How does a binder grip a surface where greasy side chains lie among charged ones? This site on ArsD, the arsenical resistance operon transcriptional repressor from Chloroflexota, is mostly helical and mixes leucines and methionine with arginine, lysine and aspartate. Burying the first group is favorable, while burying the second usually requires polar partners.

The target sequence: MKHKKLAIFEGTMCCDSGVCGVEPDKILVEFADTLKKLKKDYPEMQIQRANMSHNLDVYRQNLDILQMIKAKGVGILPIISIDGNIISQQKYMKYEELKQALEA

The starting binder, a nanobody: QVQLQESGGGLVQAGGSLRLSCAASGSVSLIDLFGWYRQAPGKEREQVAGIWDSGFTFYADSVKGRFTISRDNDTVYLQMNSLKPEDTAVYYCAALDLNVPSSGYGYSYWGQGTQVTVSS

Computed backbone of the complex, before any changes:
Amino acid sequence: MKHKKLAIFEGTMCCDSGVCGVEPDKILVEFADTLKKLKKDYPEMQIQRANMSHNLDVYRQNLDILQMIKAKGVGILPIISIDGNIISQQKYMKYEELKQALEA
Amino acid sequence: QVQLQESGGGLVQAGGSLRLSCAASGSVSLIDLFGWYRQAPGKEREQVAGIWDSGFTFYADSVKGRFTISRDNDTVYLQMNSLKPEDTAVYYCAALDLNVPSSGYGYSYWGQGTQVTVSS
């Protein structure tokens, strides 16, 4: 079995992403719970969250993501990828969506 | 190579305004992103705002609606309105050139900082 890497690229705040304006605390709380459940169900999977204010080095190591932000702005965040393949933009995914993408 | 010099800091009453400037010199056309960061005593340096070479901007939640980042040629500004005591910090300008290794937080260049003090 391949060890998968789930990466989440986030702006400095929800309002710079496509999810801001409607109960952003609830969305982020649900996503944190989703990641906890994923860690239990896929203990060998790497999960990396990268925030532009603290982890710009991670963005520099992912030039495709950085170039998309440069071209389109931070409103395309969050971006979620599995093993470098983008699976979502402007959306925090639900547990079942992530499980299905990881098992595809 | 790029040099950054901040100015415009000082002492201001709560509710007041300040405008910070960051003068950039050298290979400024190669800069992809300018950022303003701040660091209060005993705290980690935190991002305040950024502006991409395309003109797109972004802000920390704590300053949104009060601070505005802008750029005019080789000078980057941070307009700070409705200042609060918690905005007290040293403010740093930073610049990202993808061809130059990070010297902190992913940015290639940093200024020396300018002190902002907001009294109650």
């Amino acid at each position: 079995m391949k060890h998968k890497k789930l990466a989440i690229f986030e702006g400095t705040m929800c309002c710079d992403s496509g999810v801001c304006g409607v109960e952003p605390d609830k969305i982020l709380v649900e996503f944190a719970d989703t990641l906890k459940k994923l860690k239990k169900d896929y203990p060998e999977m790497q999960i990396q969250r990268a925030n532009m204010s603290h982890n710009l080095d991670v963005y520099r190591q992912n030039l495709d993501i950085l170039q998309m932000i440069k071209a389109k702005g931070v409103g395309i965040l969050p971006i979620i990828s599995i093993d470098g393949n983008i699976i979502s933009q402007q959306k925090y995914m639900k547990y079942e969506e992530l499980k299905q993408a990881l098992e595809a | 190579q790029v040099q950054l010099q901040e100015s415009g800091g000082g002492l201001v009453q709560a509710g007041g305004s300040l405008r910070l400037s960051c003068a950039a010199s050298g290979s400024v056309s190669l800069i992809d992103l300018f950022g303003w960061y701040r660091q209060a005593p005993g705290k980690e340096r935190e991002q305040v705002a950024g502006i991409w070479d395309s003109g797109f901007t972004f802000y920390a939640d704590s300053v949104k609606g009060r601070f505005t980042i802008s750029r005019d040629n080789d000078t980057v500004y941070l307009q700070m309105n409705s200042l609060k005591p918690e905005d007290t910090a040293v403010y740093y300008c930073a610049a990202l050139d993808l061809n130059v290794p990070s010297s902190g937080y992913g940015y290639s260049y940093w200024g020396q900082g300018t002190q902002v003090t907001v009294s109650s």

Numbering is sequential along each chain, not by an antibody scheme, and every mutation is in the binder. All structures and binding effects here are computed, not measured.

## Design 1

Does T57W+P101W+G106M compromise binding relative to the starting design?

Result: Yes, predicted binding suffers badly. Binder T57 and P101 only graze the target, but G106 in CDR3 hydrogen-bonds through its backbone to target D57 and R60. With three larger side chains, no reliable complex emerges, perhaps through crowding. The start remains the running best.

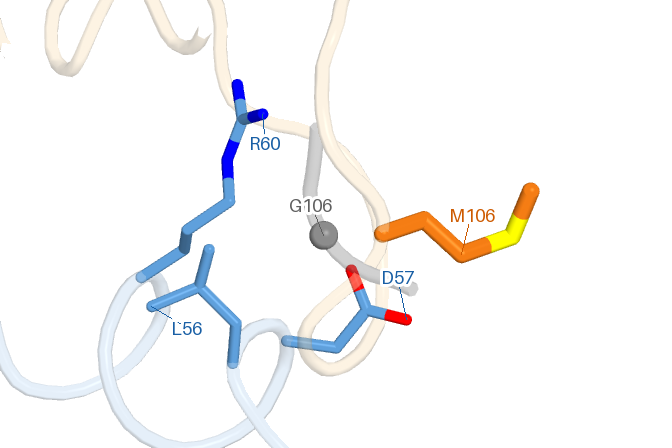
G106M overlaid on the earlier pose near target L56, D57 and R60, with the old side chain gray, the new orange and the target blue. Each close-up shows one of several predicted models, with close polar atoms joined by dashes; a bond that most other predictions lack is treated as absent in the text.

## Design 2

Does F58S+L96I+G106L strengthen binding to the target?

Result: No, predicted binding gets much weaker. Binder F58 in CDR2 rests against target T12, M52 and V74, and L96 against target R60. Serine offers little nonpolar cover, and the glycine is again replaced. Either could explain why no dependable pose forms.

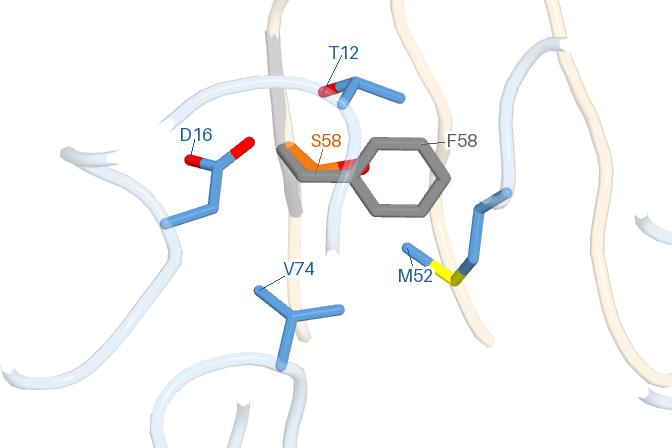
F58S overlaid on the earlier pose near target T12, M52 and V74.

## Design 3

What does Y107P do to the interaction?

Result: It loosens the modelled interaction drastically. Binder Y107 in CDR3 lies against target L56, and with proline the binder finds no convincing placement. Proline removes the aromatic ring and restricts the backbone, possibly disturbing neighboring G106 as well.

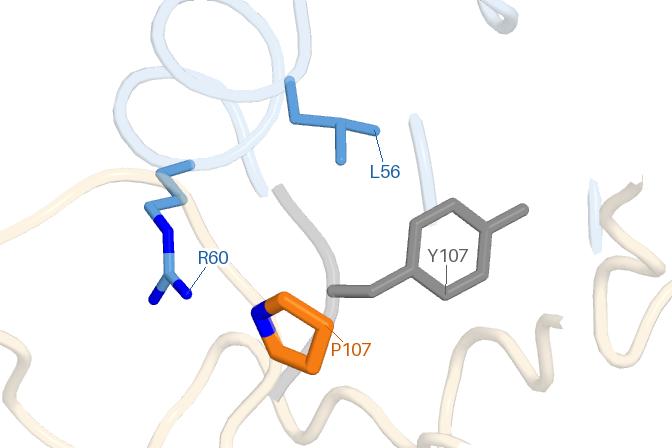
Y107P with target L56 and R60.

## Design 4

Would you expect S54A+D97R+L98V to loosen the binder's hold?

Result: Yes, the predicted hold loosens. Binder S54 hydrogen-bonds to the target's K70 backbone, D97's backbone bonds to target R60, and L98 touches target L66. The variant's pose is uncertain, but plausible costs include the missing hydroxyl, a positive charge near target R60 and valine's shorter reach.

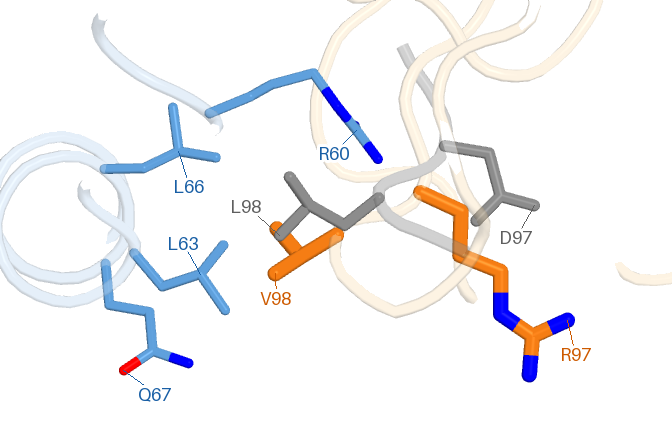
L98V+D97R with target R60, L63, L66 and Q67.

## Design 5

Does F56N compromise binding relative to the running best?

Result: No, it is a predicted improvement and becomes the running best. Binder F56 in CDR2 leans on target K72 and G73. Asparagine still meets G73 and adds hydrogen bonds to the target's K70 and A71 backbone. Helix ends expose carbonyl oxygens, which probably suit an amide better than a ring. Other contacts shift too, with binder Q47 replacing Y59 as the hydrogen-bond partner of target T12.

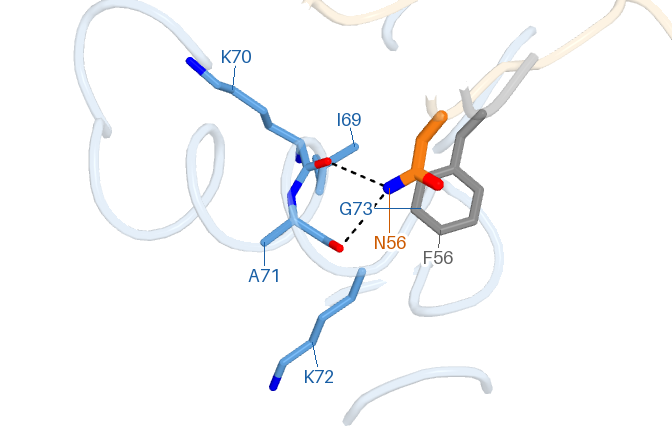
F56N with target K70, A71, K72 and G73.

## Design 6

Does N56T+V100K+S108Q strengthen binding?

Result: No, computed binding falls sharply, and no trustworthy pose remains. Threonine may be too short to keep asparagine's hydrogen bonds. Binder V100 bonds through its backbone to target R60, which S108 brushes, so lysine may also bring charge repulsion.

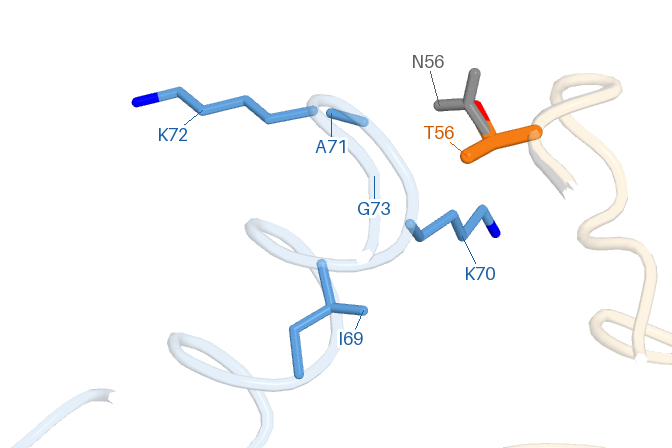
N56T overlaid on the earlier pose near target K70, A71 and G73.

## Design 7

What does F58Y do to the interaction?

Result: Nothing notable; the predicted interaction holds. Either ring at binder position 58 covers target M52 and V74, and the added hydroxyl shows no new hydrogen bond. The running best keeps phenylalanine.

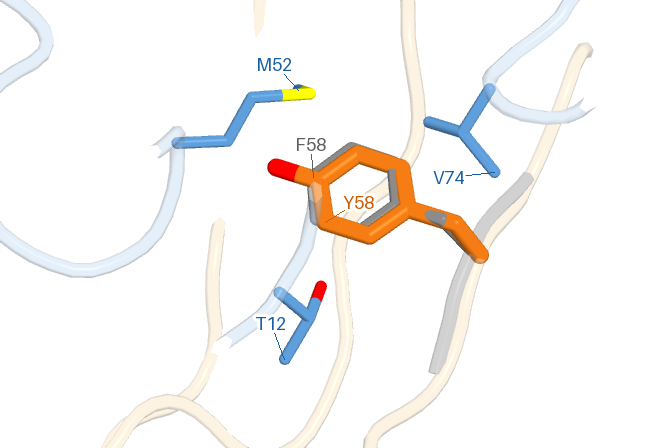
F58Y with target T12, M52 and V74.

## Design 8

Would you expect D32S+L33S+S108N to loosen the hold?

Result: Yes, the modelled hold loosens greatly. In CDR1, binder D32 forms a salt bridge with target K70 and L33 grazes target L56, while S108 in CDR3 skims target R60. The two serines supply neither charge nor much nonpolar surface, which may be why the complex cannot be placed reliably.

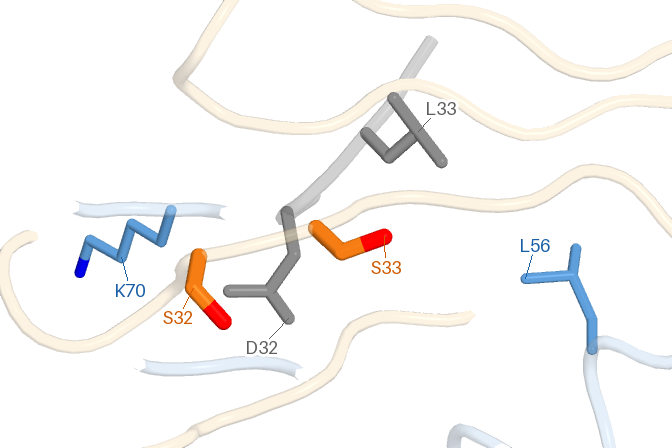
D32S+L33S with target L56 and K70.

## Design 9

Does W52K+D97E+Y105F compromise binding?

Result: Yes, severely in the prediction, with no credible pose. Binder W52 in CDR2 nestles against target M52, L66, I69 and K70. Lysine puts a positive charge on this greasy patch, beside another lysine. That looks the likeliest cause, though the milder CDR3 mutations are not tested separately.

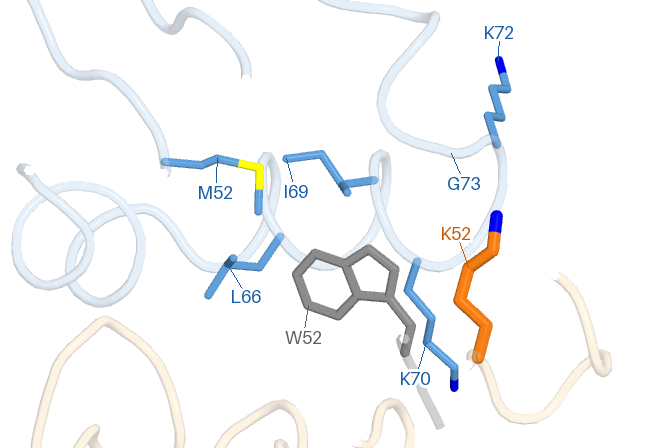
W52K with target M52, L66, I69 and K70.

## Design 10

Does D32L+W52F+F58Y strengthen binding?

Result: Yes, predicted binding strengthens, and all three mutations enter the running best. Binder L32 gives up the salt bridge to lie against target L66 and K70, whose side chain is largely hydrocarbon. Binder D53 still pairs with that lysine's charge. F52 reaches the same target residues as tryptophan. Since F58Y alone changes little, the gain plausibly involves position 32 or 52.

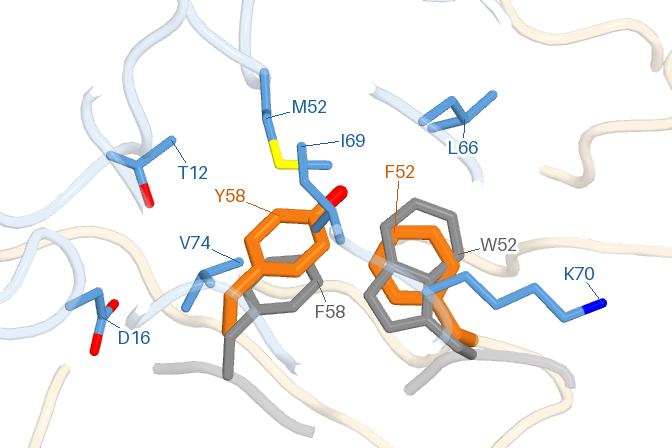
W52F+F58Y with target M52, L66, I69, K70 and V74.

## Design 11

What does V28I+N56R+Y105G do to the interaction?

Result: It loosens the computed interaction. Binder R56 hydrogen-bonds to the target's K70 and A71 backbone, but neighboring S54 loses its own bond, and L32 leaves target L66. Glycine at 105 gives up tyrosine's contact with target H54, while position 28 stays clear of the interface. Good contacts at one position can evidently accompany losses around it.

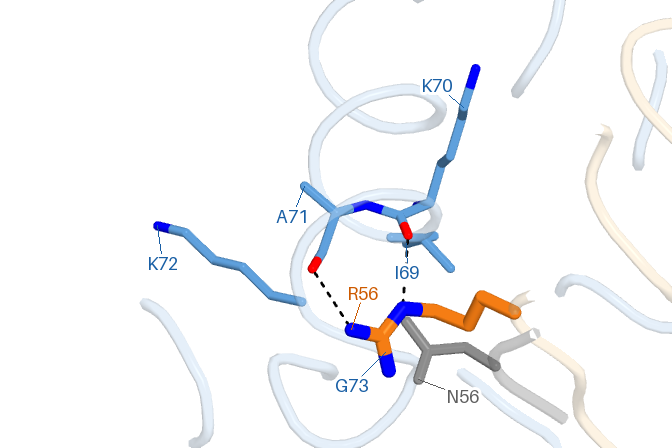
N56R with target K70, A71, K72 and G73.

## Design 12

Would you expect L30R+S103I+Y105D to loosen the hold?

Result: No, the predicted hold tightens, and this becomes the running best. Binder positions 30 and 103 make no lasting target contact before or after. D105 loses tyrosine's contact with target H54 and only grazes target L56. Framework Q47 regains a hydrogen bond to target S53, but the contacts do not really explain the gain.

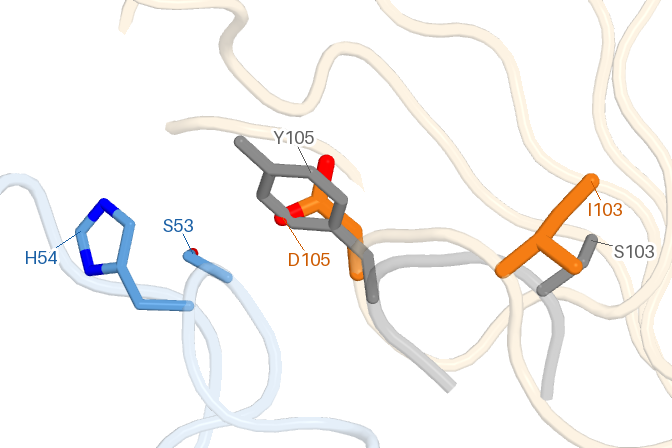
Y105D+S103I with target S53 and H54.

## Design 13

Does L32T+V100W+S102R compromise binding?

Result: Yes, predicted binding drops steeply, leaving the pose unresolved. Threonine shortens the binder's reach toward target L66 and K70, and tryptophan adds bulk where V100's backbone meets target R60. Arginine could in principle pair with target D57, but may not fit where little S102 hydrogen-bonds to it.

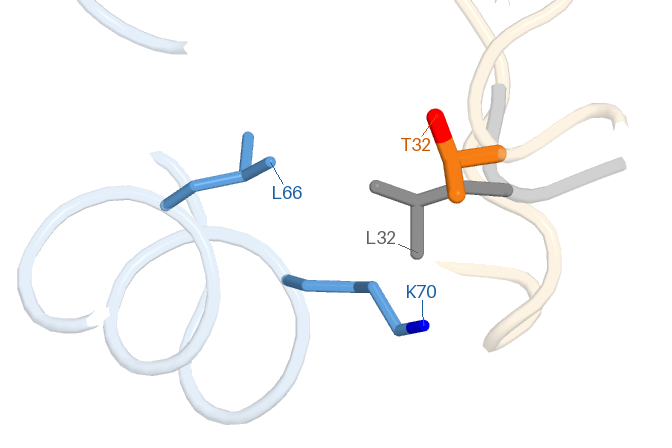
L32T with target L66 and K70.

## Design 14

Does Y107I strengthen binding?

Result: No, modelled binding gets weaker. Binder Y107 sits against target L56, whereas isoleucine only brushes L56 and R60. New contacts between binder D61 and target T12 do not make up the difference. Together with Y107P, this suggests that the broad ring matters, beyond simple hydrophobicity.

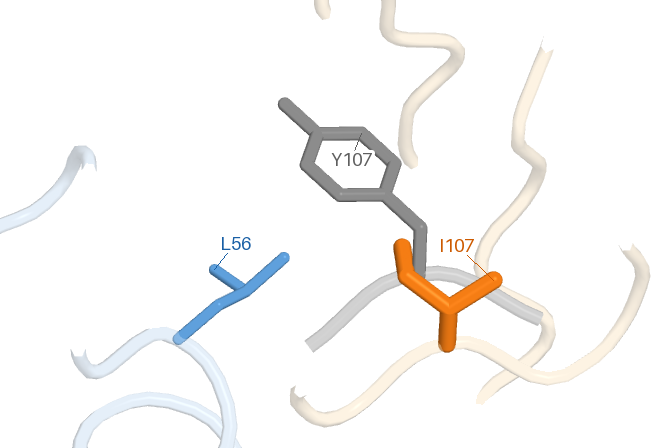
Y107I with target L56.

## Design 15

What does S54W+V100E+S108E do to the interaction?

Result: It greatly loosens the predicted interaction. The binder shifts to a different pose, with W54 on target M52, L66, I69, K70 and V74. Binder V100 and S108 both hydrogen-bond to target R60 in the running best, yet neither glutamate keeps steady target contact. Opposite charges are of little use unless the geometry brings them together.

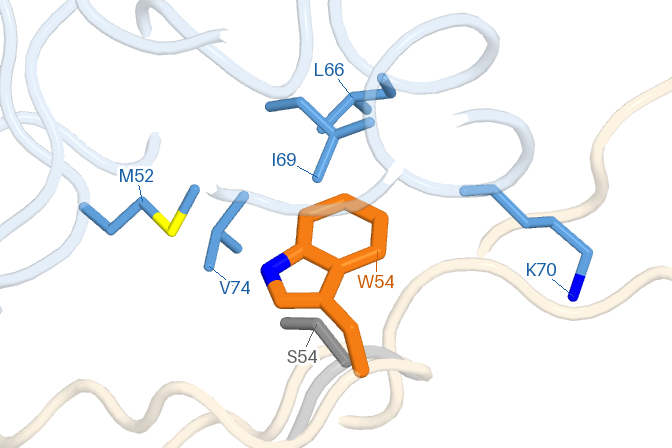
S54W near target M52, L66, I69, K70 and V74, with the old binder overlaid on the new pose.

## Design 16

Would you expect L32V+D53S+D97Y to loosen the hold?

Result: Yes, the computed hold is far looser, with no settled pose. D53S removes the remaining salt bridge to target K70, while valine trims the packing against that lysine and target L66. Tyrosine also adds bulk near target R60. Any of these could contribute.

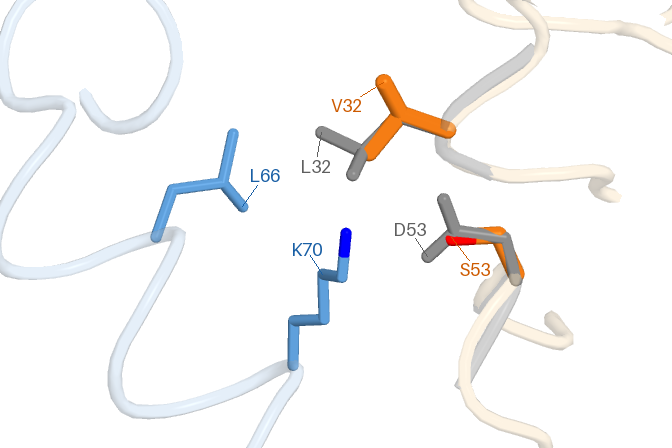
L32V+D53S overlaid on the earlier pose near target L66 and K70.

## Design 17

Does N56F+D105Y+S108D compromise binding?

Result: Yes, heavily in the prediction. Binder D108 turns a hydrogen bond with target R60 into a salt bridge, and Y105 only skims the target. F56 touches target A71, K72 and G73 but forfeits asparagine's hydrogen bonds. That loss agrees with design 5, though it may not be the whole cause.

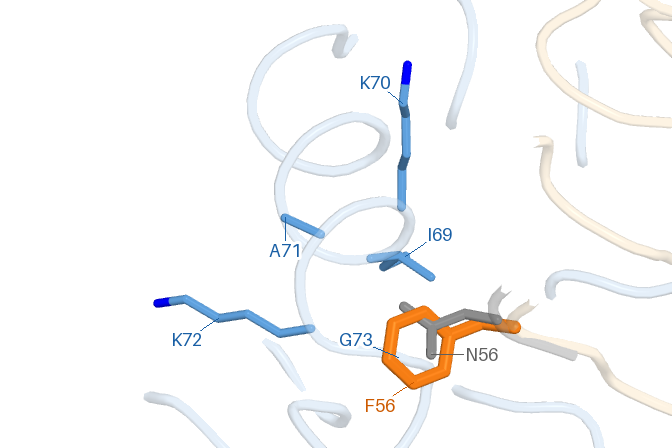
N56F with target K70, A71, K72 and G73.

## What the target wants

The overall best is design 12, carrying L30R+D32L+W52F+F56N+F58Y+S103I+Y105D, and it is predicted to bind far better than the start.

Its sequence: QVQLQESGGGLVQAGGSLRLSCAASGSVSRILLFGWYRQAPGKEREQVAGIFDSGNTYYADSVKGRFTISRDNDTVYLQMNSLKPEDTAVYYCAALDLNVPSIGDGYSYWGQGTQVTVSS

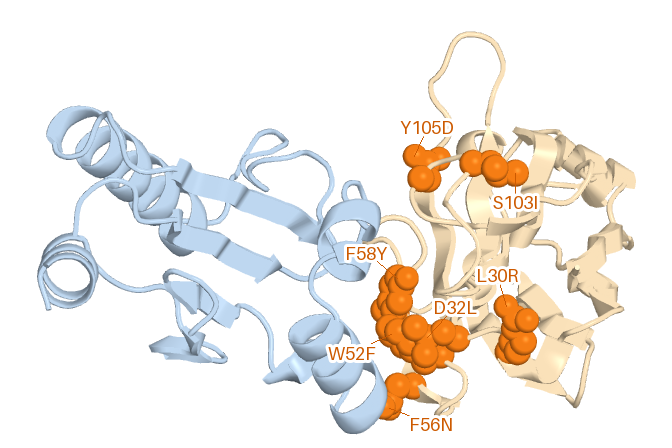
The final complex, with the target pale blue, the binder pale orange and side chains that differ from the start as orange spheres.

The predictions favor aromatic rings at binder positions 52 and 58 over the target patch of M52, L66, I69 and V74, and tyrosine at 107 against target L56. Around target K70, they favor binder L32 for packing, D53 for the charge, and S54 and N56 for the backbone. Target R60 is held by backbone hydrogen bonds from binder D97, V100 and G106, plus a bond from S108, while binder S102 meets target D57.

The predictions argue against losing those rings or the amide at 56, enlarging the small residues at 54, 102 and 106, and adding charges around target R60. Single mutations support the preferences at 56 and 107 and the choice of either ring at 58. The rest is inferred from contacts and from mutations made together.